Interviewer: The target is peptide methionine sulfoxide reductase MsrA from Alphaproteobacteria: MQSIYLAGGCFWCTEAIFNQVKGINKIIPGYIGGKTPNPTYNMICNGNTGHAEAIECNFDEKIISLDDILEIFFSTHDPTQLNGQGNDIGTQYRSAIFCSTKLQKNKVDKFINSIQSNYVKKIVTEVKYGETFFKAEEYHFDYFKKNSNVPYCEIVIKPKLEKLKLIHGNKCNKF

The starting nanobody, numbered sequentially along its chain, is: DVQLVESGGGLVQPGGSLRLSCAASESISRFEYMAWYRQGPGEQRELVAVITKSGTANYADSVKGRFTISRDNAKNMVYLLMSNLRPEDTAVYYCNRGDLDPWGQGTQVTVSS

Predicted complex (target, then binder):
């Protein structure tokens, strides 16, 4: 079992994506990478905490590899957009990966170097380790599952899930 | 940025066929995916077909069995062969690297009797 913390825009999106992936034991939305301790969603939305919206992704490396996790992550958001994701603008929506160990960080760095040639623009994903993760408020958990008919889920999240299905369907639970 | 130019659209009767082409200004062999999207009047763009670098193709349920995506890396071309077309396939069709700017102008497909 390993944990990795993935920030690919709004954590409702990232949660929805990785909830479909085989080998993921636990997904927890939260905040990481900033200085403010015990941040609330309202504090994050003000844009001055330095935290990114992220998920804690606990995965079974016997079922799904780190490389598979990274392939899914990079293909389901734009890693070349600085301090935002689509129409979600702000440092809380930045592309970032927070690693559990220095070894995991080195593997992530090598992976990013190996895929850079697939992009015209530079990948701007922040990569760090040793950051403290703060669990988000309970009403954020399973947001897409609970709220799939609201406009954000229809317009932003569902297209990402369709892309996930078409590109990575063999790594996903039944849609 | 890569420039993408779609062509091959037109007016066709239900049951007809069209072949769409996408010319890329840069080598498509370096991209992990190429895809076709479509956007109907007043609708959001939707993903209809994807082809990987290795040539594996996958399709949205609405077009599976009727559309075929292919790529020619030597010519920097991506194709969408559409058969058994229906009025609901009417849309502007775009190729893209996976919902990343920039987008081309697209090519209009109109299926009408």
């Amino acid at each position: 079992m390993q944990s990795i913390y993935l920030a690919g825009g709004c954590f409702w999106c990232t949660e929805a994506i990785f909830n479909q992936v085989k080998g993921i034991n636990k997904i927890i939305p939260g905040y990481i990478g900033g200085k403010t301790p015990n941040p609330t969603y309202n504090m994050i939305c003000n844009g001055n905490t330095g935290h990114a919206e992220a998920i804690e992704c606990n995965f079974d490396e016997k079922i799904i590899s780190l490389d598979d996790i990274l392939e899914i992550f990079f293909s389901t958001h734009d890693p070349t957009q600085l301090n935002g994701q689509g129409n979600d603008i702000g440092t809380q929506y930045r592309s970032a990966i927070f690693c559990s160990t220095k070894l995991q960080k080195n593997k992530v760095d090598k992976f990013i170097n190996s895929i850079q040639s697939n992009y015209v623009k530079k990948i701007v994903t922040e990569v760090k380790y040793g950051e403290t993760f703060f669990k988000a408020e309970e009403y954020h958990f399973d947001y897409f599952k609970k709220n799939s008919n609201v406009p954000y889920c229809e317009i932003v999240i569902k297209p990402k899930l369709e892309k996930l299905k078409l590109i990575h369907g063999n790594k996903c639970n039944k849609f | 940025d890569v420039q993408l130019v779609e062509s091959g659209g037109g007016l066709v009767q239900p049951g007809g066929s069209l072949r769409l082409s996408c010319a890329a200004s840069e080598s498509i062999s370096r991209f992990e995916y190429m895809a076709w999207y479509r956007q109907g009047p007043g609708e959001q763009r939707e993903l209809v077909a994807v082809i990987t670098k290795s040539g594996t193709a996958n399709y949205a349920d609405s077009v599976k069995g009727r559309f075929t995506i292919s790529r020619d890396n030597a010519k920097n071309m991506v194709y969408l062969l559409m058969s058994n077309l229906r009025p609901e396939d009417t849309a502007v069709y775009y190729c893209n690297r996976g919902d990343l700017d920039p987008w081309g102008q697209g090519t209009q497909v109109t299926v009408s009797s």

Designer: Every structure here is modeled and every binding effect predicted, rather than measured.

Interviewer: Would L100A, in the nanobody's CDR3, disrupt binding to the target?

Designer: Yes, predicted binding weakens. The leucine rests against target D78 and Y119, and with alanine the nanobody cannot be placed reliably. A methyl group is probably too short to cover that patch. The starting design remains the current lead.

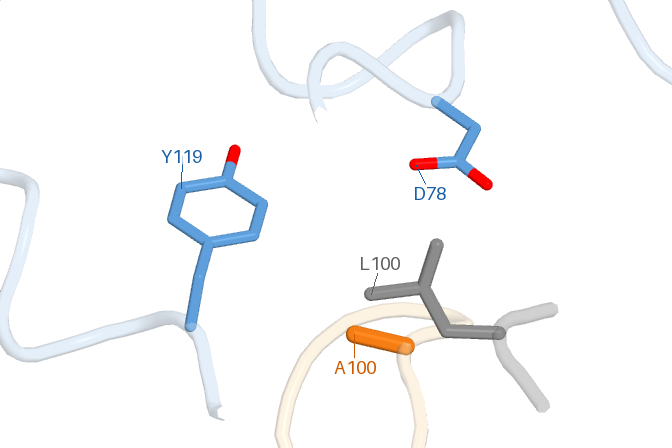
L100A is shown near target D78 and Y119, with the old side chain gray, the new one orange and target residues blue. Only one of the repeated predictions is pictured each time, with dashes for its possible hydrogen bonds; some don't hold up in repeat predictions, and the text doesn't count them.

Interviewer: True or false: R30T, in CDR1, strengthens binding.

Designer: False; predicted binding gets much weaker. The arginine only grazes target S117 through V120, yet the threonine candidate has no dependable binding position. Such light contacts don't explain so large a loss.

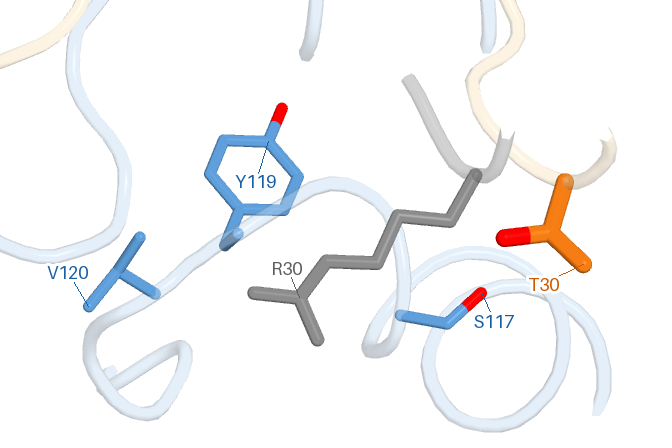
R30T is shown beside target S117, Y119 and V120.

Interviewer: Predict the direction in which E32M with Y33L, both in CDR1, shifts affinity.

Designer: Downward; affinity likely drops sharply. Binder E32 just brushes target N118, while Y33 lies against target S75 and I167. With both replaced, no convincing complex emerges. Losing the broad aromatic ring may matter, but the replacements' effects can't be separated.

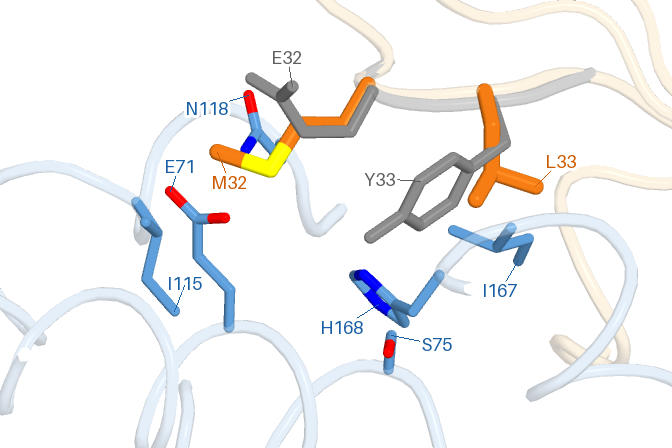
E32M and Y33L are overlaid on the earlier design's pose, near target S75, N118, I167 and H168.

Interviewer: Would R30M in CDR1 with L100V in CDR3 disrupt binding?

Designer: Yes, modeled binding is severely disrupted. Methionine removes the charge near target S117 through V120, and valine shortens the side chain that meets target D78 and Y119. The nanobody's placement becomes uncertain, and either change could be responsible.

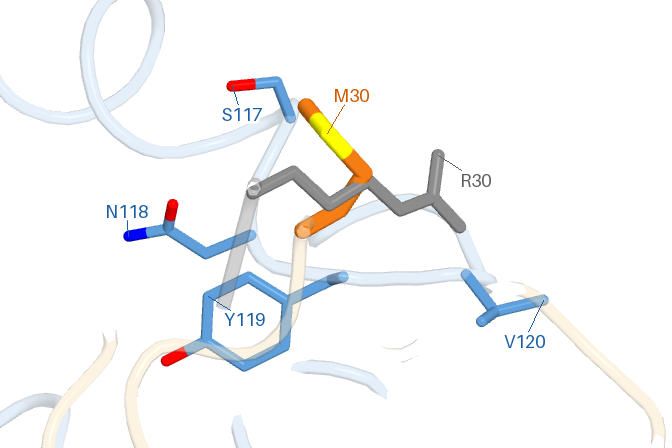
R30M is shown with target S117, N118, Y119 and V120.

Interviewer: True or false: Y59S in CDR2 with R97F in CDR3 strengthens binding.

Designer: True, predicted binding improves, and this candidate becomes the current lead. Binder position 59 hardly meets target L166 as either tyrosine or serine. Binder R97 only skims target N118, Y119 and V120, whereas phenylalanine settles against V120. A nonpolar ring on a valine is a plausible source of the gain, though neither replacement is tested alone.

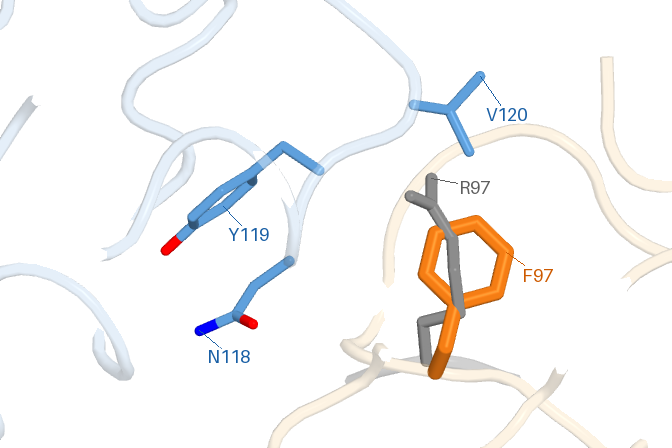
R97F is shown beside target N118, Y119 and V120.

Interviewer: Which way does E32Y, in CDR1, shift affinity?

Designer: Upward; affinity likely rises. The glutamate has only a glancing contact with target N118, while tyrosine reaches I167 and H168 on a target helix. An uncharged aromatic ring may suit these surroundings better than a carboxylate. E32Y joins the current lead.

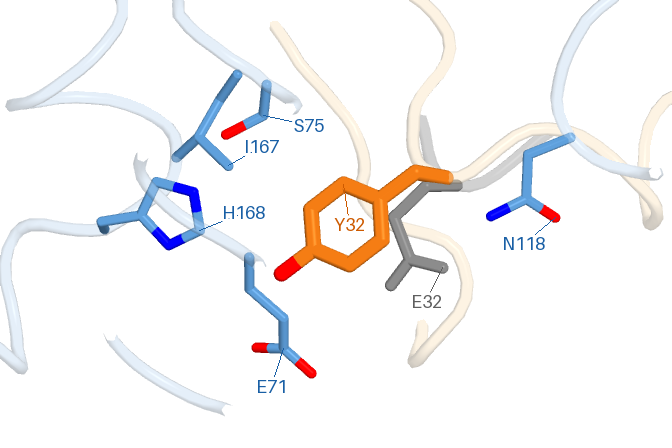
E32Y is shown among target S75, N118, I167 and H168.

Interviewer: Would N58L, in CDR2, disrupt binding?

Designer: Yes, predicted binding suffers badly. The asparagine sits against target L166 and hydrogen-bonds to its backbone. Leucine keeps the surface contact, but its side chain cannot make that bond, which probably accounts for part of the loss. Binder Y32 also shifts from target I167 and H168 to N118.

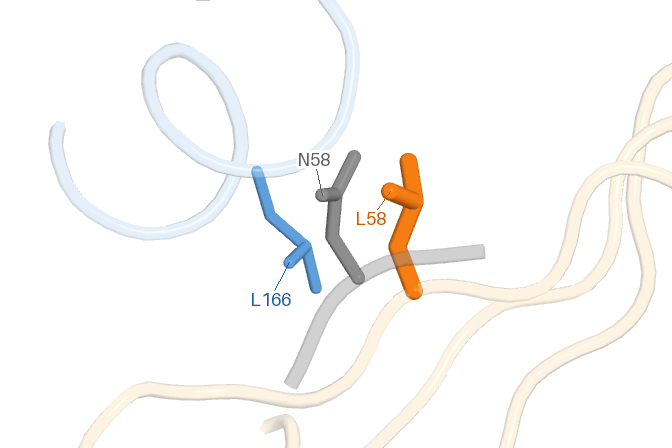
N58L is shown next to target L166.

Interviewer: True or false: Y33M in CDR1 with G98Q in CDR3 strengthens binding.

Designer: False; computed binding gets weaker. In the current lead, Y33 lies against target K163 and I167 and hydrogen-bonds to K163. Methionine keeps those neighbors but loses the bond. Binder G98 scarcely reaches target K163, while glutamine finds target Y119. The pair is unfavorable despite that new contact, and each replacement's share is unknown.

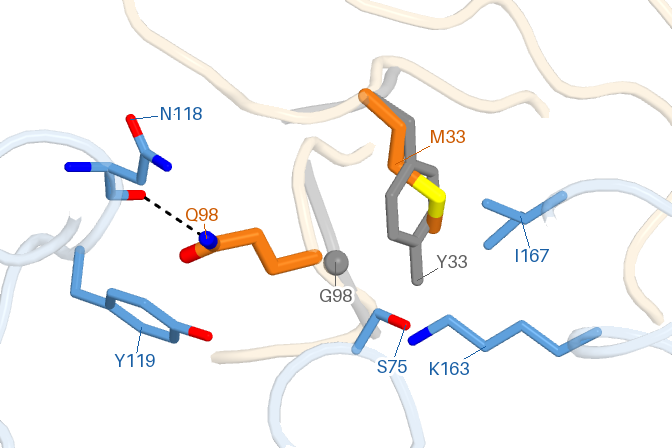
Y33M and G98Q are shown with target S75, Y119, K163 and I167.

Interviewer: Predict how N58G, in CDR2, shifts affinity.

Designer: Downward; affinity likely drops a long way. Without a side chain, position 58 loses its hydrogen bond to the backbone of target L166 and nearly all contact with that residue. Binder V50 also comes away from target I167, so the asparagine may help hold this part of CDR2 against the helix.

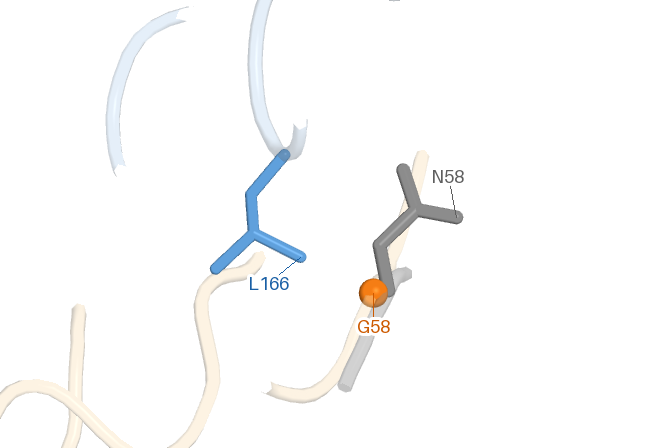
N58G is shown next to target L166.

Interviewer: Would N58S, at the same position, disrupt binding?

Designer: Yes, predicted binding weakens, though less than with leucine or glycine. Serine still meets target L166 but lacks the bond to its backbone, perhaps because it is too short. The backbone of binder G98 regains a hydrogen bond to target K163 seen in the starting design, which may soften the loss. Every replacement here gives up the bond to L166, and the current lead keeps asparagine.

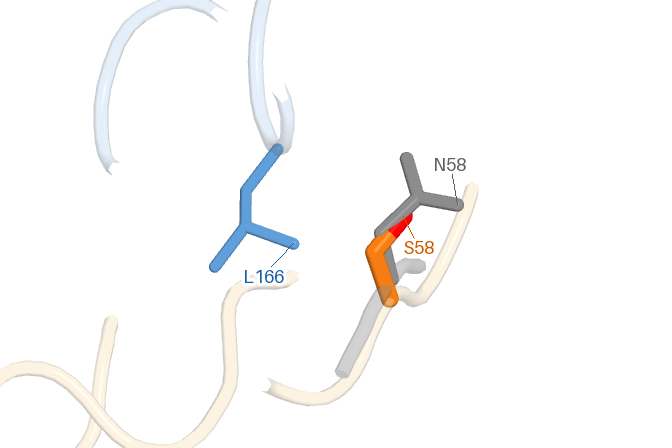
N58S is shown next to target L166.

Interviewer: True or false: R30K, in CDR1, strengthens binding.

Designer: False; modeled binding gets far weaker. In the current lead, R30 hydrogen-bonds to the backbone of target S117 and Y119. Lysine bonds to S117 and rests against it but misses Y119, and binder F97 loses its contact with target V120. Positive charge alone seems insufficient: arginine's forked guanidinium group can bridge backbone sites that lysine's amine apparently cannot.

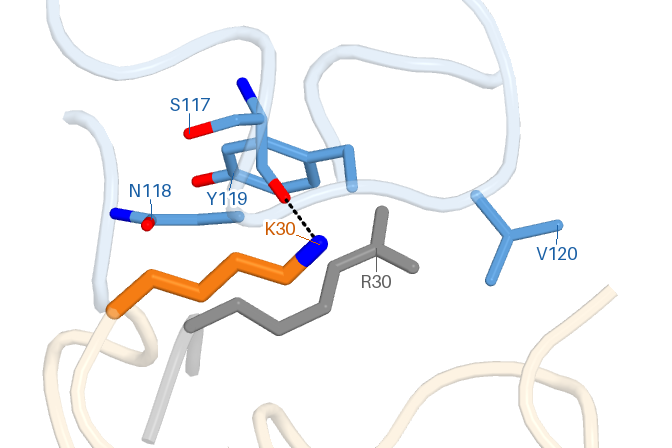
R30K is shown with target S117, N118, Y119 and V120.

Interviewer: In which direction does F31Y, in CDR1, move affinity?

Designer: Downward; affinity likely falls steeply. Phenylalanine fits against target N118 and V120, whereas tyrosine only brushes N118. Binder V2 also parts from target V120, and binder R30 loses its bond to target Y119. There may be no room for the added hydroxyl, so the neighbors are displaced too.

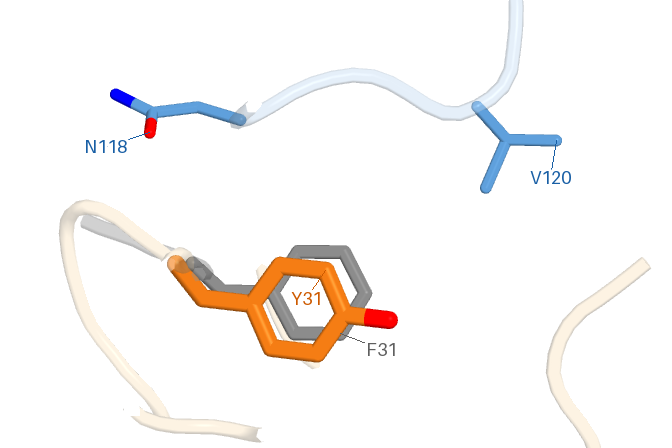
F31Y is shown beside target N118 and V120.

Interviewer: Would Y33S in CDR1 with F97L in CDR3 disrupt binding?

Designer: Yes, a large loss is predicted. Binder Y33 covers target K163 and I167 and bonds to K163, while F97 leans on target V120. With serine and leucine, no trustworthy arrangement appears. Removing aromatic rings from separate patches may strip away too much contact surface, though neither replacement can be singled out.

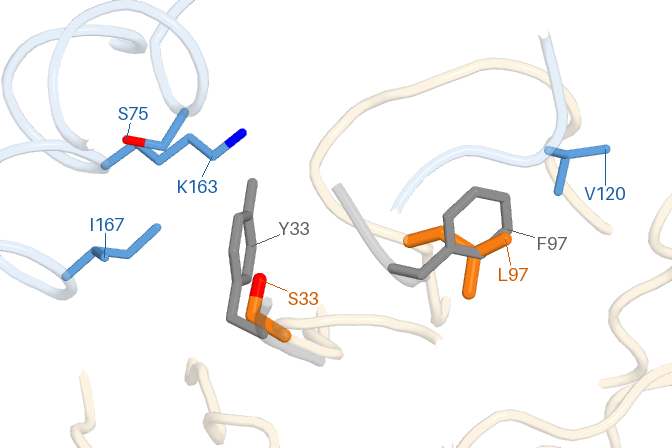
Y33S and F97L are shown with target S75, V120, K163 and I167.

Interviewer: True or false: T52N in CDR2 with F97M in CDR3 strengthens binding.

Designer: False; binding is expected to get much weaker. Position 52 goes from grazing target I167 to no lasting contact, and methionine only skims target V120, where phenylalanine sits closely. Binder R30 loses its bond to target Y119, and binder Y32 swaps target I167 and H168 for N118. A backbone bond from binder G98 to target K163 appears but doesn't compensate. A rigid ring may serve position 97 better than a flexible chain, but T52N could also contribute.

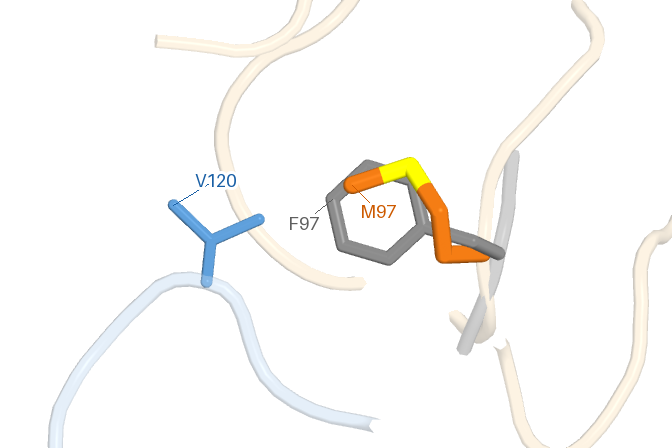
F97M is shown next to target V120.

Interviewer: Predict the direction in which K53R in CDR2 with D99T in CDR3 shifts affinity.

Designer: Downward; affinity likely drops greatly. In the current lead, K53 hydrogen-bonds to target N118 and D99 forms a salt bridge with target K163. Arginine finds no stable partner, and neutral threonine gives up the bridge to lie against target N118 and Y119. Binder V2 leaves target V120, and binder R30 and Q44 lose their bonds to the backbone of target Y119 and I155, respectively. The disturbance is widespread and can't be assigned to either replacement.

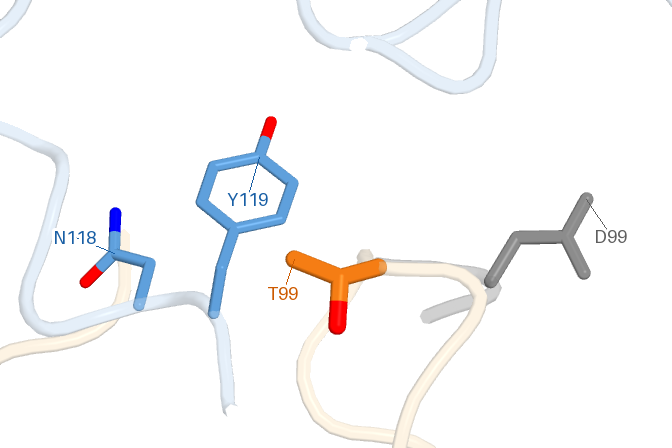
D99T is shown near target N118 and Y119, with the old binder overlaid on the new pose.

Interviewer: Would G98L, in CDR3, disrupt binding?

Designer: No, it enhances predicted binding and enters the current lead. Glycine makes little contact with target K163, while leucine nestles against it, plausibly using the hydrocarbon stretch of the lysine. Binder Y33 gains contact with target S75 but loses its bond to K163, and binder Y32 leaves target I167 and H168. The candidate improves anyway, so those lost contacts seem dispensable here.

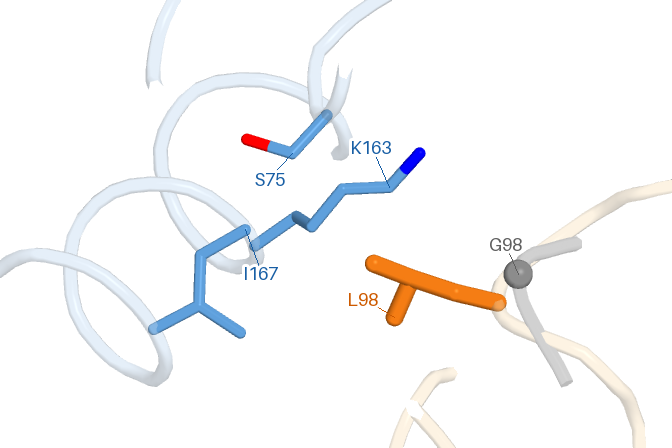
G98L is shown with target S75, K163 and I167.

Interviewer: True or false: R30F, in CDR1, strengthens binding.

Designer: False; predicted binding gets far weaker. Phenylalanine cannot reproduce arginine's hydrogen bonds to the backbone of target S117 and Y119, and it merely grazes S117 and N118. Binder Y33 also loses target S75. As with lysine, the result suggests that this site depends on arginine's particular bonding geometry.

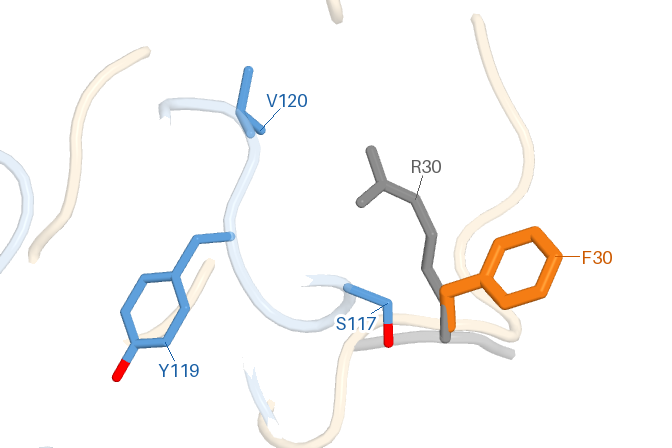
R30F is shown beside target S117, Y119 and V120.

Interviewer: Which design comes out best overall?

Designer: The one carrying E32Y, Y59S, R97F and G98L. It is predicted to bind far better than the start, with a confidently modeled interface. Its sequence is: DVQLVESGGGLVQPGGSLRLSCAASESISRFYYMAWYRQGPGEQRELVAVITKSGTANSADSVKGRFTISRDNAKNMVYLLMSNLRPEDTAVYYCNFLDLDPWGQGTQVTVSS

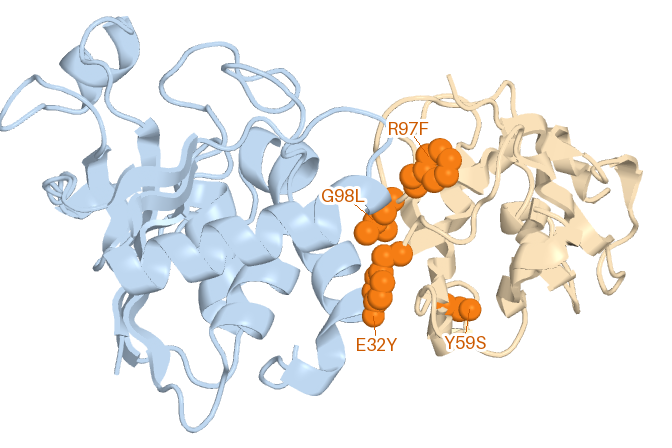
The whole final complex is shown with the target pale blue, the binder pale orange and the side chains of E32Y, Y59S, R97F and G98L as orange spheres.

Interviewer: What does this target want from a binder?

Designer: Along target S117 through V120, the predictions favor backbone hydrogen bonds from binder R30, surrounded by nonpolar side chains: V2, F31, F97 and L100, which also reaches target D78.

Along the target helix around K163 to I167, they favor hydrophobic cover from binder Y33, L47, V50 and L98, with N58 bonding to the backbone of target L166. The binder's framework adds a salt bridge from D61 to target K165 and a hydrogen bond from Q44 to the backbone of target I155. Tyrosine is preferred over glutamate at binder position 32, although the final contacts don't explain why.

The predictions argue against replacing binder R30 or N58, even conservatively, adding a hydroxyl to F31, or trimming L100. They also lean toward keeping the rings at 33 and 97 and leaving K53 and D99 alone, though that evidence comes only from paired replacements.